# Fitting a nanobody to a RelE family toxin

How can a binder grip a surface that mixes greasy side chains, exposed backbone and charges of both signs? The site on this type II toxin-antitoxin RelE family toxin from Verrucomicrobiaceae has all three, and any polar group buried there needs a partner to replace the water it loses.

Target sequence: MRSIVFHRRAAKYLSRMPRERAIQVRDALREVAGLANIADHPDIKPMSGNLTGWSRLRVGSYRAILTVIEIDNVLYVDALGPRGDIYKG

Starting nanobody: QVQLVESGGGLVQAGGSLRLSCAASGSISDFRQMGWYRQAPGKERELVAAINIIAGKSYYADSVKGRFTISRDNAKNTVYLQMNSLKPEDTAVYYCAALRLGFSDPYWGQGTQVTVSS

Structure prediction before any mutation:
Amino acid sequence: MRSIVFHRRAAKYLSRMPRERAIQVRDALREVAGLANIADHPDIKPMSGNLTGWSRLRVGSYRAILTVIEIDNVLYVDALGPRGDIYKG
Amino acid sequence: QVQLVESGGGLVQAGGSLRLSCAASGSISDFRQMGWYRQAPGKERELVAAINIIAGKSYYADSVKGRFTISRDNAKNTVYLQMNSLKPEDTAVYYCAALRLGFSDPYWGQGTQVTVSS
């Protein structure tokens, strides 16, 4: 299972979420962290175009932006927020 | 403010090599991907190579795999494009780009001309 590491802004967003929503997000991230290939998770989609190598995870109306740091066995969560805000539309 | 400064372009004969550099400065702590794009006359700008600066993974267009290598100076915010075995079809303006997640537009450099003569 990969370690989950949060960028400061993602950790801040998570700390401000309602408790039930934060639990849902943490549970989804643990599911992804347990996969050898994160693309196997049904709510992961790779980002395209200029953002190749980054992925988004859907959790209800929220999105997490993440990548895998293979050398450190880390799932890095760069951003967390509502669906529209992360991608600006 | 952000600046991307490309260097290393020029005229070279087919089969030759060039190394492009892109130095990033300013408010750059939120950059997540850097890369090189090129645009030939009459063609759309296309991705050549990119590096995920968090994960360290590199990505290449099929047309340049095995000939071009993107790398990053770990101590500096500088990316390089080593271009070997150059062909006339590699002739283009090469642009450095830097991307921040959560923003729609990349930062672009001014571009550097690469001309490969046969």
């Amino acid at each position: 299972m990969r370690s989950i590491v949060f960028h400061r802004r993602a950790a801040k967003y998570l700390s401000r979420m309602p408790r039930e929503r934060a639990i849902q997000v943490r549970d989804a991230l643990r599911e992804v962290a347990g996969l050898a290939n994160i693309a196997d998770h049904p709510d992961i989609k790779p980002m395209s175009g200029n953002l190749t190598g980054w992925s988004r995870l859907r959790v209800g109306s929220y999105r997490a932006i993440l990548t895998v740091i293979e050398i450190d066995n880390v799932l890095y969560v760069d951003a967390l927020g509502p669906r529209g805000d992360i991608y600006k539309g | 403010q952000v600046q991307l400064v490309e260097s290393g372009g020029g005229l070279v004969q087919a089969g030759g090599s060039l190394r492009l550099s892109c130095a990033a400065s300013g408010s750059i702590s939120d950059f997540r991907q850097m890369g090189w794009y090129r645009q030939a006359p009459g063609k759309e700008r296309e991705l050549v190579a990119a590096i995920n600066i968090i994960a360290g993974k590199s990505y290449y267009a099929d047309s340049v795999k095995g000939r071009f290598t993107i790398s990053r100076d770990n101590a500096k915010n500088t990316v390089y494009l080593q271009m070997n075995s150059l062909k006339p079809e590699d002739t283009a303006v090469y642009y450095c780009a830097a991307l921040r997640l959560g923003f729609s537009d990349p930062y672009w450099g001014q571009g550097t001309q690469v001309t490969v003569s046969s």

Residues are numbered sequentially along each chain, without an antibody numbering scheme. All structures and binding effects here come from computation, not experiment. Each variant is made from the running best, initially the starting nanobody, and compared with it.

## R32Y + N52W

Does R32Y + N52W increase predicted binding, decrease it or leave it unchanged?

It decreases it sharply. The binder's Arg32, in CDR1, forms a salt bridge with the target's Asp78, and its Asn52, in CDR2, hydrogen-bonds to the target's Thr67. The variant has no reliable pose, and the harm cannot be assigned to either aromatic replacement.

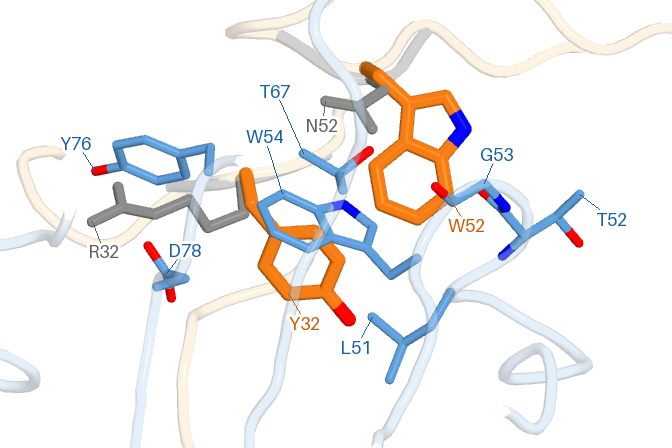
R32Y + N52W is overlaid on the earlier pose near the target's Trp54, Thr67 and Asp78, with old side chains gray, new ones orange and target residues blue. The close-ups each come from a single predicted structure, whose polar contacts are dashed; the text goes by what most predictions agree on, which may be fewer bonds.

## I54M

Is I54M predicted to improve recognition of the target?

No, recognition worsens. The binder's Ile54, in CDR2, rests against the target's Trp54, Thr67 and Tyr76. With methionine the docking becomes uncertain, perhaps because a flexible, unbranched chain fits this patch less well.

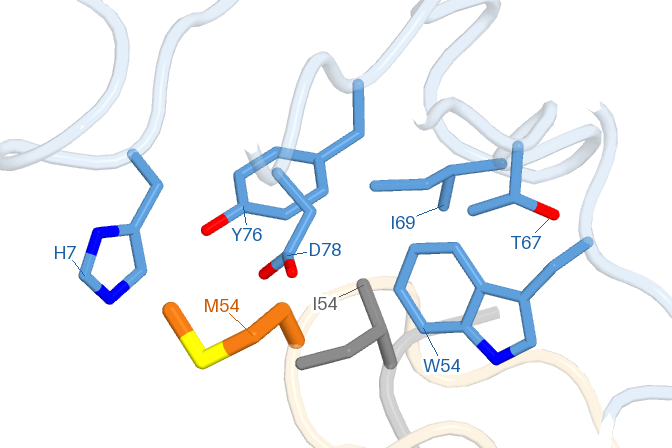
I54M is shown with the target's Trp54, Thr67, Ile69 and Tyr76.

## F103E

Is the modelled effect of F103E on affinity positive, negative or null?

Negative. The binder's Phe103, in CDR3, has no persistent contact with the target, and the glutamate variant cannot be placed with confidence. The contacts leave this loss unexplained.

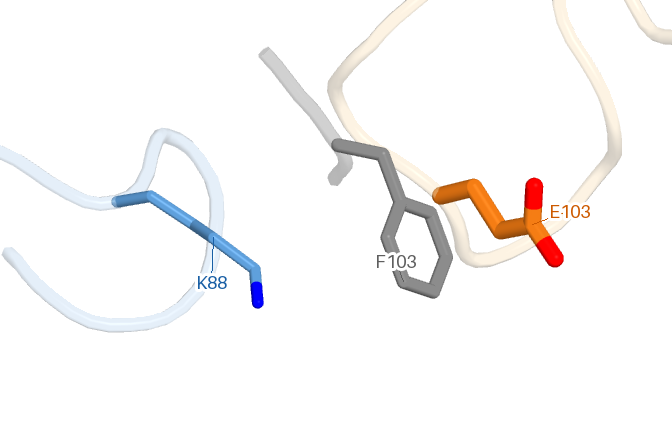
F103E is overlaid on the earlier pose beside the target's Lys88.

## A55S + G102Q

Is A55S + G102Q bad news for predicted binding?

Yes, binding suffers badly. The binder's Ala55 (CDR2) only grazes the target's Thr67 to Ile69, and its Gly102 (CDR3) brushes Ile86 and Lys88. No dependable pose emerges. Crowding or lost glycine flexibility could be responsible, but neither substitution is tested alone.

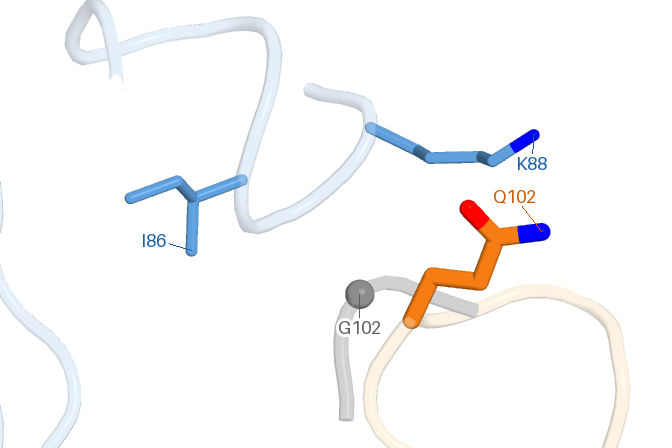
G102Q is overlaid on the earlier pose near the target's Ile86 and Lys88.

## R32Q

Is R32Q expected to enhance or reduce affinity?

It is expected to reduce it. Besides pairing with the target's Asp78, the binder's Arg32 lies against Trp54 and hydrogen-bonds to His7. Glutamine leaves the pose unresolved, suggesting that these interactions outweigh any repulsion from the target's nearby Arg9.

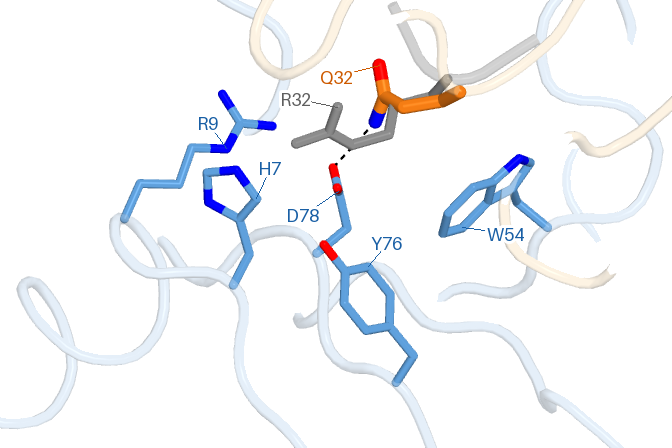
R32Q is shown with the target's His7, Arg9, Trp54 and Asp78.

## L99F

Does predicted binding rise, fall or hold with L99F?

It rises greatly, and this variant becomes the running best. At the binder's CDR3 position 99, phenylalanine meets the target's Asn50 and Leu51 just as leucine does, but its broad ring probably covers them better. Elsewhere, the binder's Arg32 gains a backbone hydrogen bond with the target's Trp54, while its Tyr59 loses touch with Gly53.

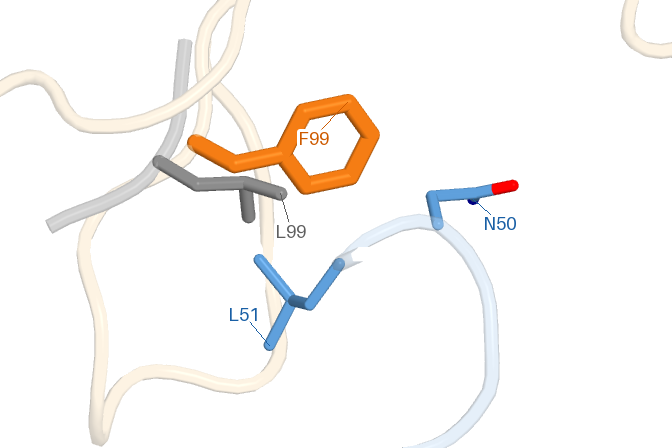
L99F is shown with the target's Asn50 and Leu51.

## F99T

Does F99T confer better recognition in the model?

No, recognition is far worse, so Phe99 stays. The binder's Thr99 still touches the target's Asn50 and Leu51 and adds a hydrogen bond to the Asn50 backbone. The binder's Tyr37 and Asn52 also gain bonds to target backbone. These apparently cannot make up for the ring's lost nonpolar surface.

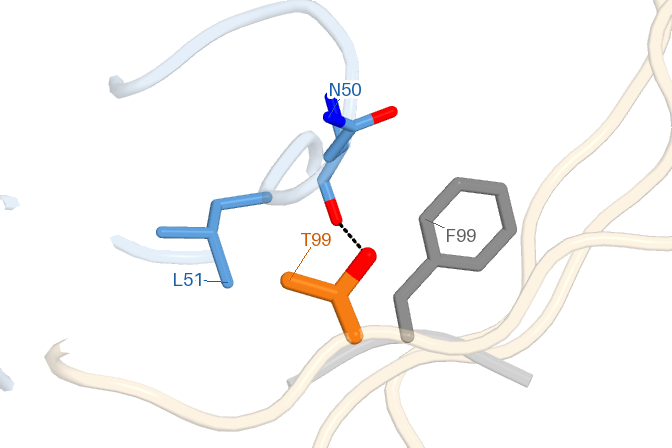
F99T is shown with the target's Asn50 and Leu51.

## Q33E + F99H

What is the computed effect of Q33E + F99H on affinity?

Strongly negative. The binder's Gln33, in CDR1, hydrogen-bonds to the backbone of the target's Asn50 and Thr52, and its Phe99 covers the same loop. The variant finds no convincing pose. Glutamate cannot donate hydrogen bonds as glutamine does, and histidine is more polar than phenylalanine, so either could contribute.

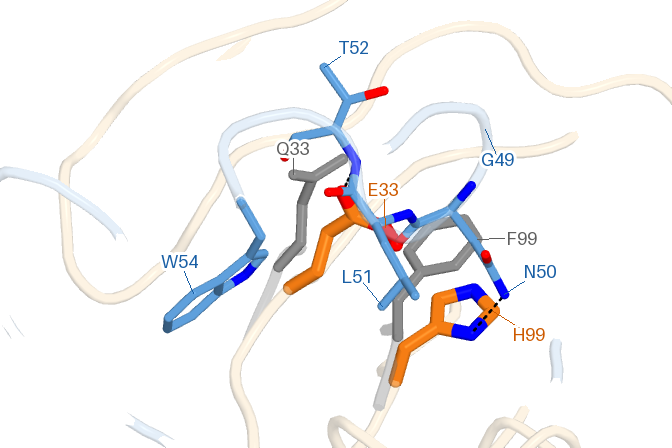
Q33E + F99H is shown with the target's Asn50, Leu51, Thr52 and Trp54.

## L101I

Does L101I spell trouble for predicted binding?

Yes, binding drops steeply. In CDR3, the binder's Leu101 nestles against the target's Met47, Leu51 and Trp54. Isoleucine keeps Trp54 and reaches Ile65 but gives up Met47 and Leu51, and new hydrogen bonds elsewhere do not compensate. The two side chains are isomers, so the position of the branch seems to matter.

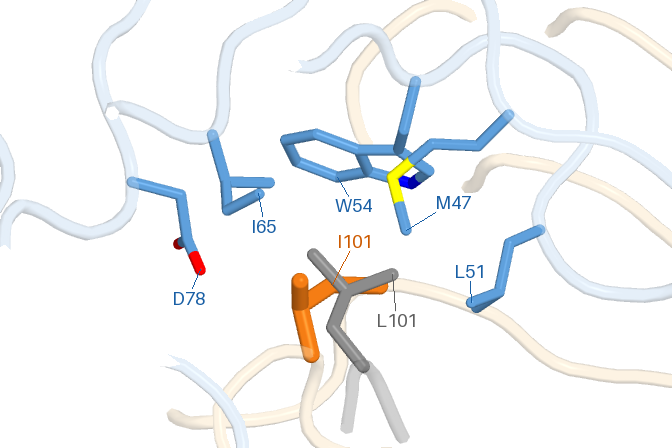
L101I is shown with the target's Met47, Leu51, Trp54 and Ile65.

## F31I + Y59N

Should F31I + Y59N be expected to strengthen or weaken affinity?

It is expected to strengthen it, and both substitutions join Phe99 in the running best. The binder's position 31 (CDR1) makes no lasting target contact either way, and position 59 (CDR2) touches the target's Thr52 before and after. The contacts reveal neither the cause nor which substitution earns the credit.

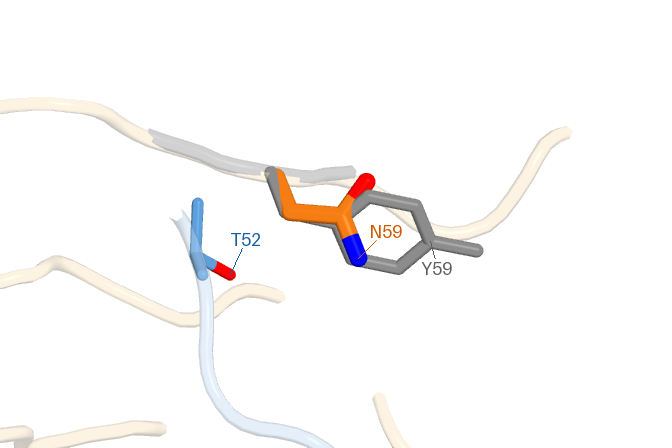
Y59N is shown with the target's Thr52.

## R32Y + K57S

Is predicted binding increased, decreased or unchanged by R32Y + K57S?

Greatly decreased. Tyrosine cannot reproduce the salt bridge from the binder's Arg32 to the target's Asp78, whereas the binder's Lys57 (CDR2) only skims Thr52, Gly53, Val68 and Glu70. The variant has no trustworthy pose. Losing arginine is a plausible cause, though K57S may share the blame.

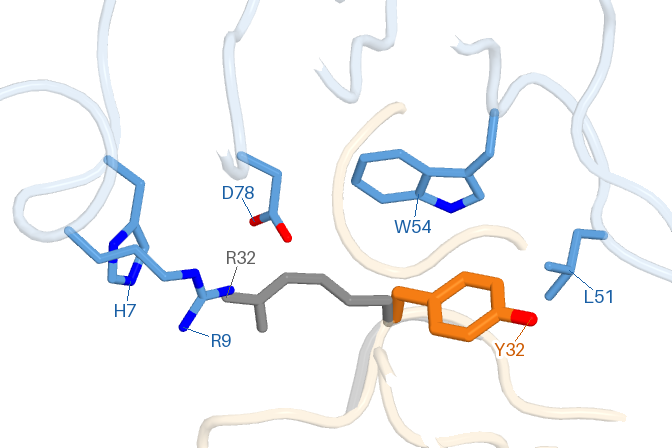
R32Y is overlaid on the earlier pose near the target's Arg9, Trp54 and Asp78.

## I54L

Does I54L improve modelled recognition of the target?

No, recognition declines. The binder's Ile54 now spans the target's Trp54, Thr67, Ile69 and Tyr76, while leucine retains only Trp54 and Tyr76. Together with the methionine result, this suggests that the patch suits isoleucine's particular shape.

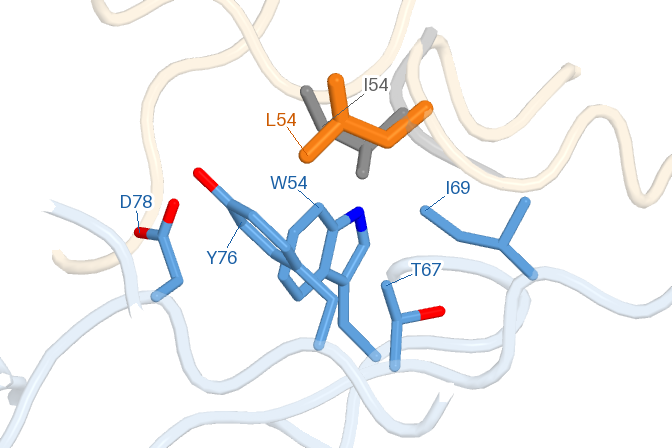
I54L is shown with the target's Trp54, Thr67, Ile69 and Tyr76.

## Q33M + A50N

Is the predicted effect of Q33M + A50N on affinity positive, negative or null?

Roughly null, and neither is kept. The binder's Met33 gives up glutamine's hydrogen bonds to the target's backbone but lies against Leu51 and Trp54. The binder's new Asn50, in CDR2, has only glancing contact with the target's Gly49 to Thr52. Nonpolar packing may offset the lost bonds, or the substitutions may cancel each other.

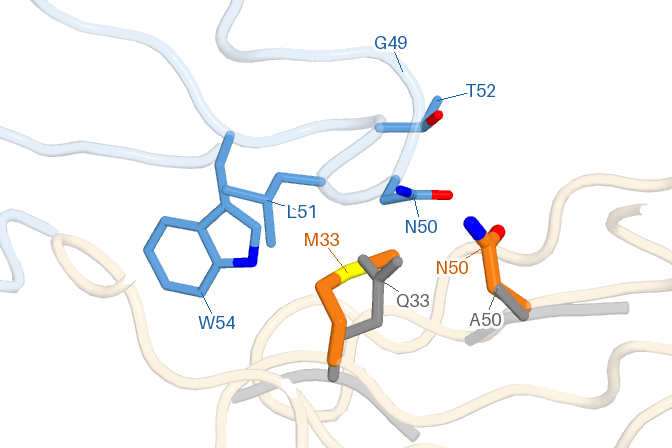
Q33M + A50N is shown with the target's Gly49, Asn50, Leu51, Thr52 and Trp54.

## I54V + K57N

Is I54V + K57N bad news for computed binding?

Yes, binding weakens. The binder's Val54 keeps all of isoleucine's partners, while its Asn57 loses lysine's faint contacts with the target's Val68 and Glu70. Looser packing by valine or the lost positive charge could explain it, but the two effects cannot be separated.

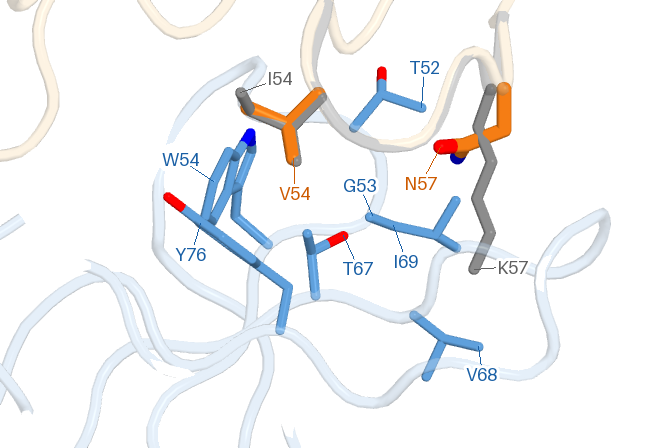
I54V + K57N is shown with the target's Gly53, Trp54, Thr67, Ile69 and Tyr76.

## Q33N

Is Q33N expected to enhance or reduce affinity?

It is expected to enhance it, and Asn33 enters the running best. The shorter amide keeps the hydrogen bonds to the target's Asn50 and Thr52 backbone, stays against Leu51 and adds a hydrogen bond to Trp54. It may let the surfaces settle closer, since the binder's Leu47, Ala50 and Phe99 gain packing on the target's Gly49 or Asn50. That comes at the cost of the binder's Tyr37 bond to Asn50 and its Ile54 contact with Thr67.

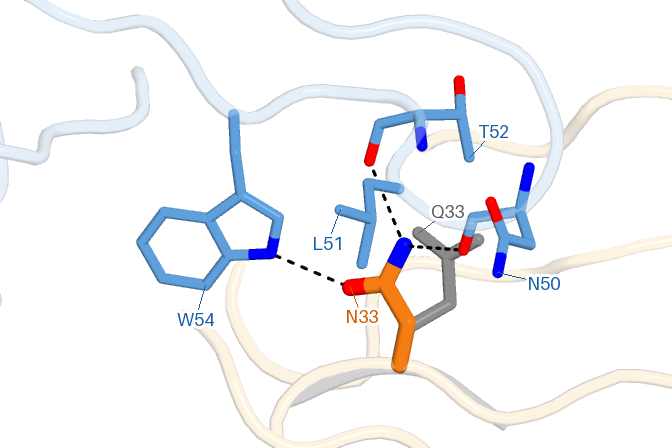
Q33N is shown with the target's Asn50, Leu51, Thr52 and Trp54.

## R32H

Does predicted binding go up, go down or stay level with R32H?

It goes down a long way. The binder's His32 still touches the target's Trp54, but the salt bridge to Asp78 becomes a simple hydrogen bond. Histidine is shorter and mostly uncharged at neutral pH, so arginine's charge and reach probably matter, as the glutamine variant also suggests.

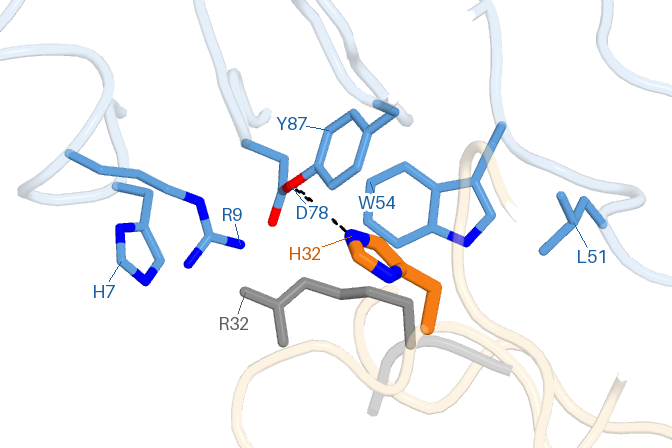
R32H is shown with the target's Arg9, Trp54 and Asp78.

## The resulting design

The best design overall carries F31I + Q33N + Y59N + L99F. It is predicted to bind far better than the starting nanobody, with a confidently modelled interface.

Final sequence: QVQLVESGGGLVQAGGSLRLSCAASGSISDIRNMGWYRQAPGKERELVAAINIIAGKSNYADSVKGRFTISRDNAKNTVYLQMNSLKPEDTAVYYCAAFRLGFSDPYWGQGTQVTVSS

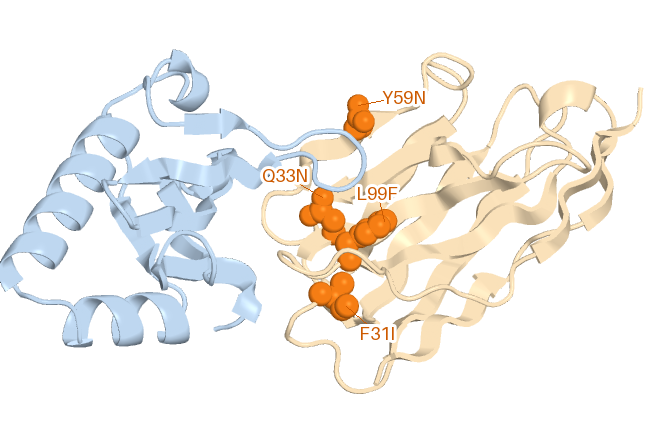
The final complex has the target in pale blue, the binder in pale orange and side chains that differ from the start as orange spheres.

## What does this target want from a binder?

The predictions favor close nonpolar packing around the target's Leu51 and Trp54. On the binder, that means a large hydrophobic ring at 99 over Asn50 and Leu51, leucine at 101 against Leu51 and Trp54, and isoleucine at 54 against Trp54, Ile69 and Tyr76.

Among the binder's polar positions, they favor arginine at 32 to pair with the target's Asp78, and a short amide at 33 to bond with the loop backbone and Trp54. In the final model the binder's Asp30 also pairs with the target's Arg9, and its Asn52 bonds to Thr67 and the Thr52 backbone, though neither is tested alone. The binder's Ile31 and Asn59 are supported only as a pair.

The predictions argue against removing the charge at binder position 32, putting a small polar residue at 99, reshaping the aliphatic side chains at 54 and 101, or placing glutamate at 103. At this site, extra hydrogen bonds appear to be a poor trade for well-fitted hydrophobic contact.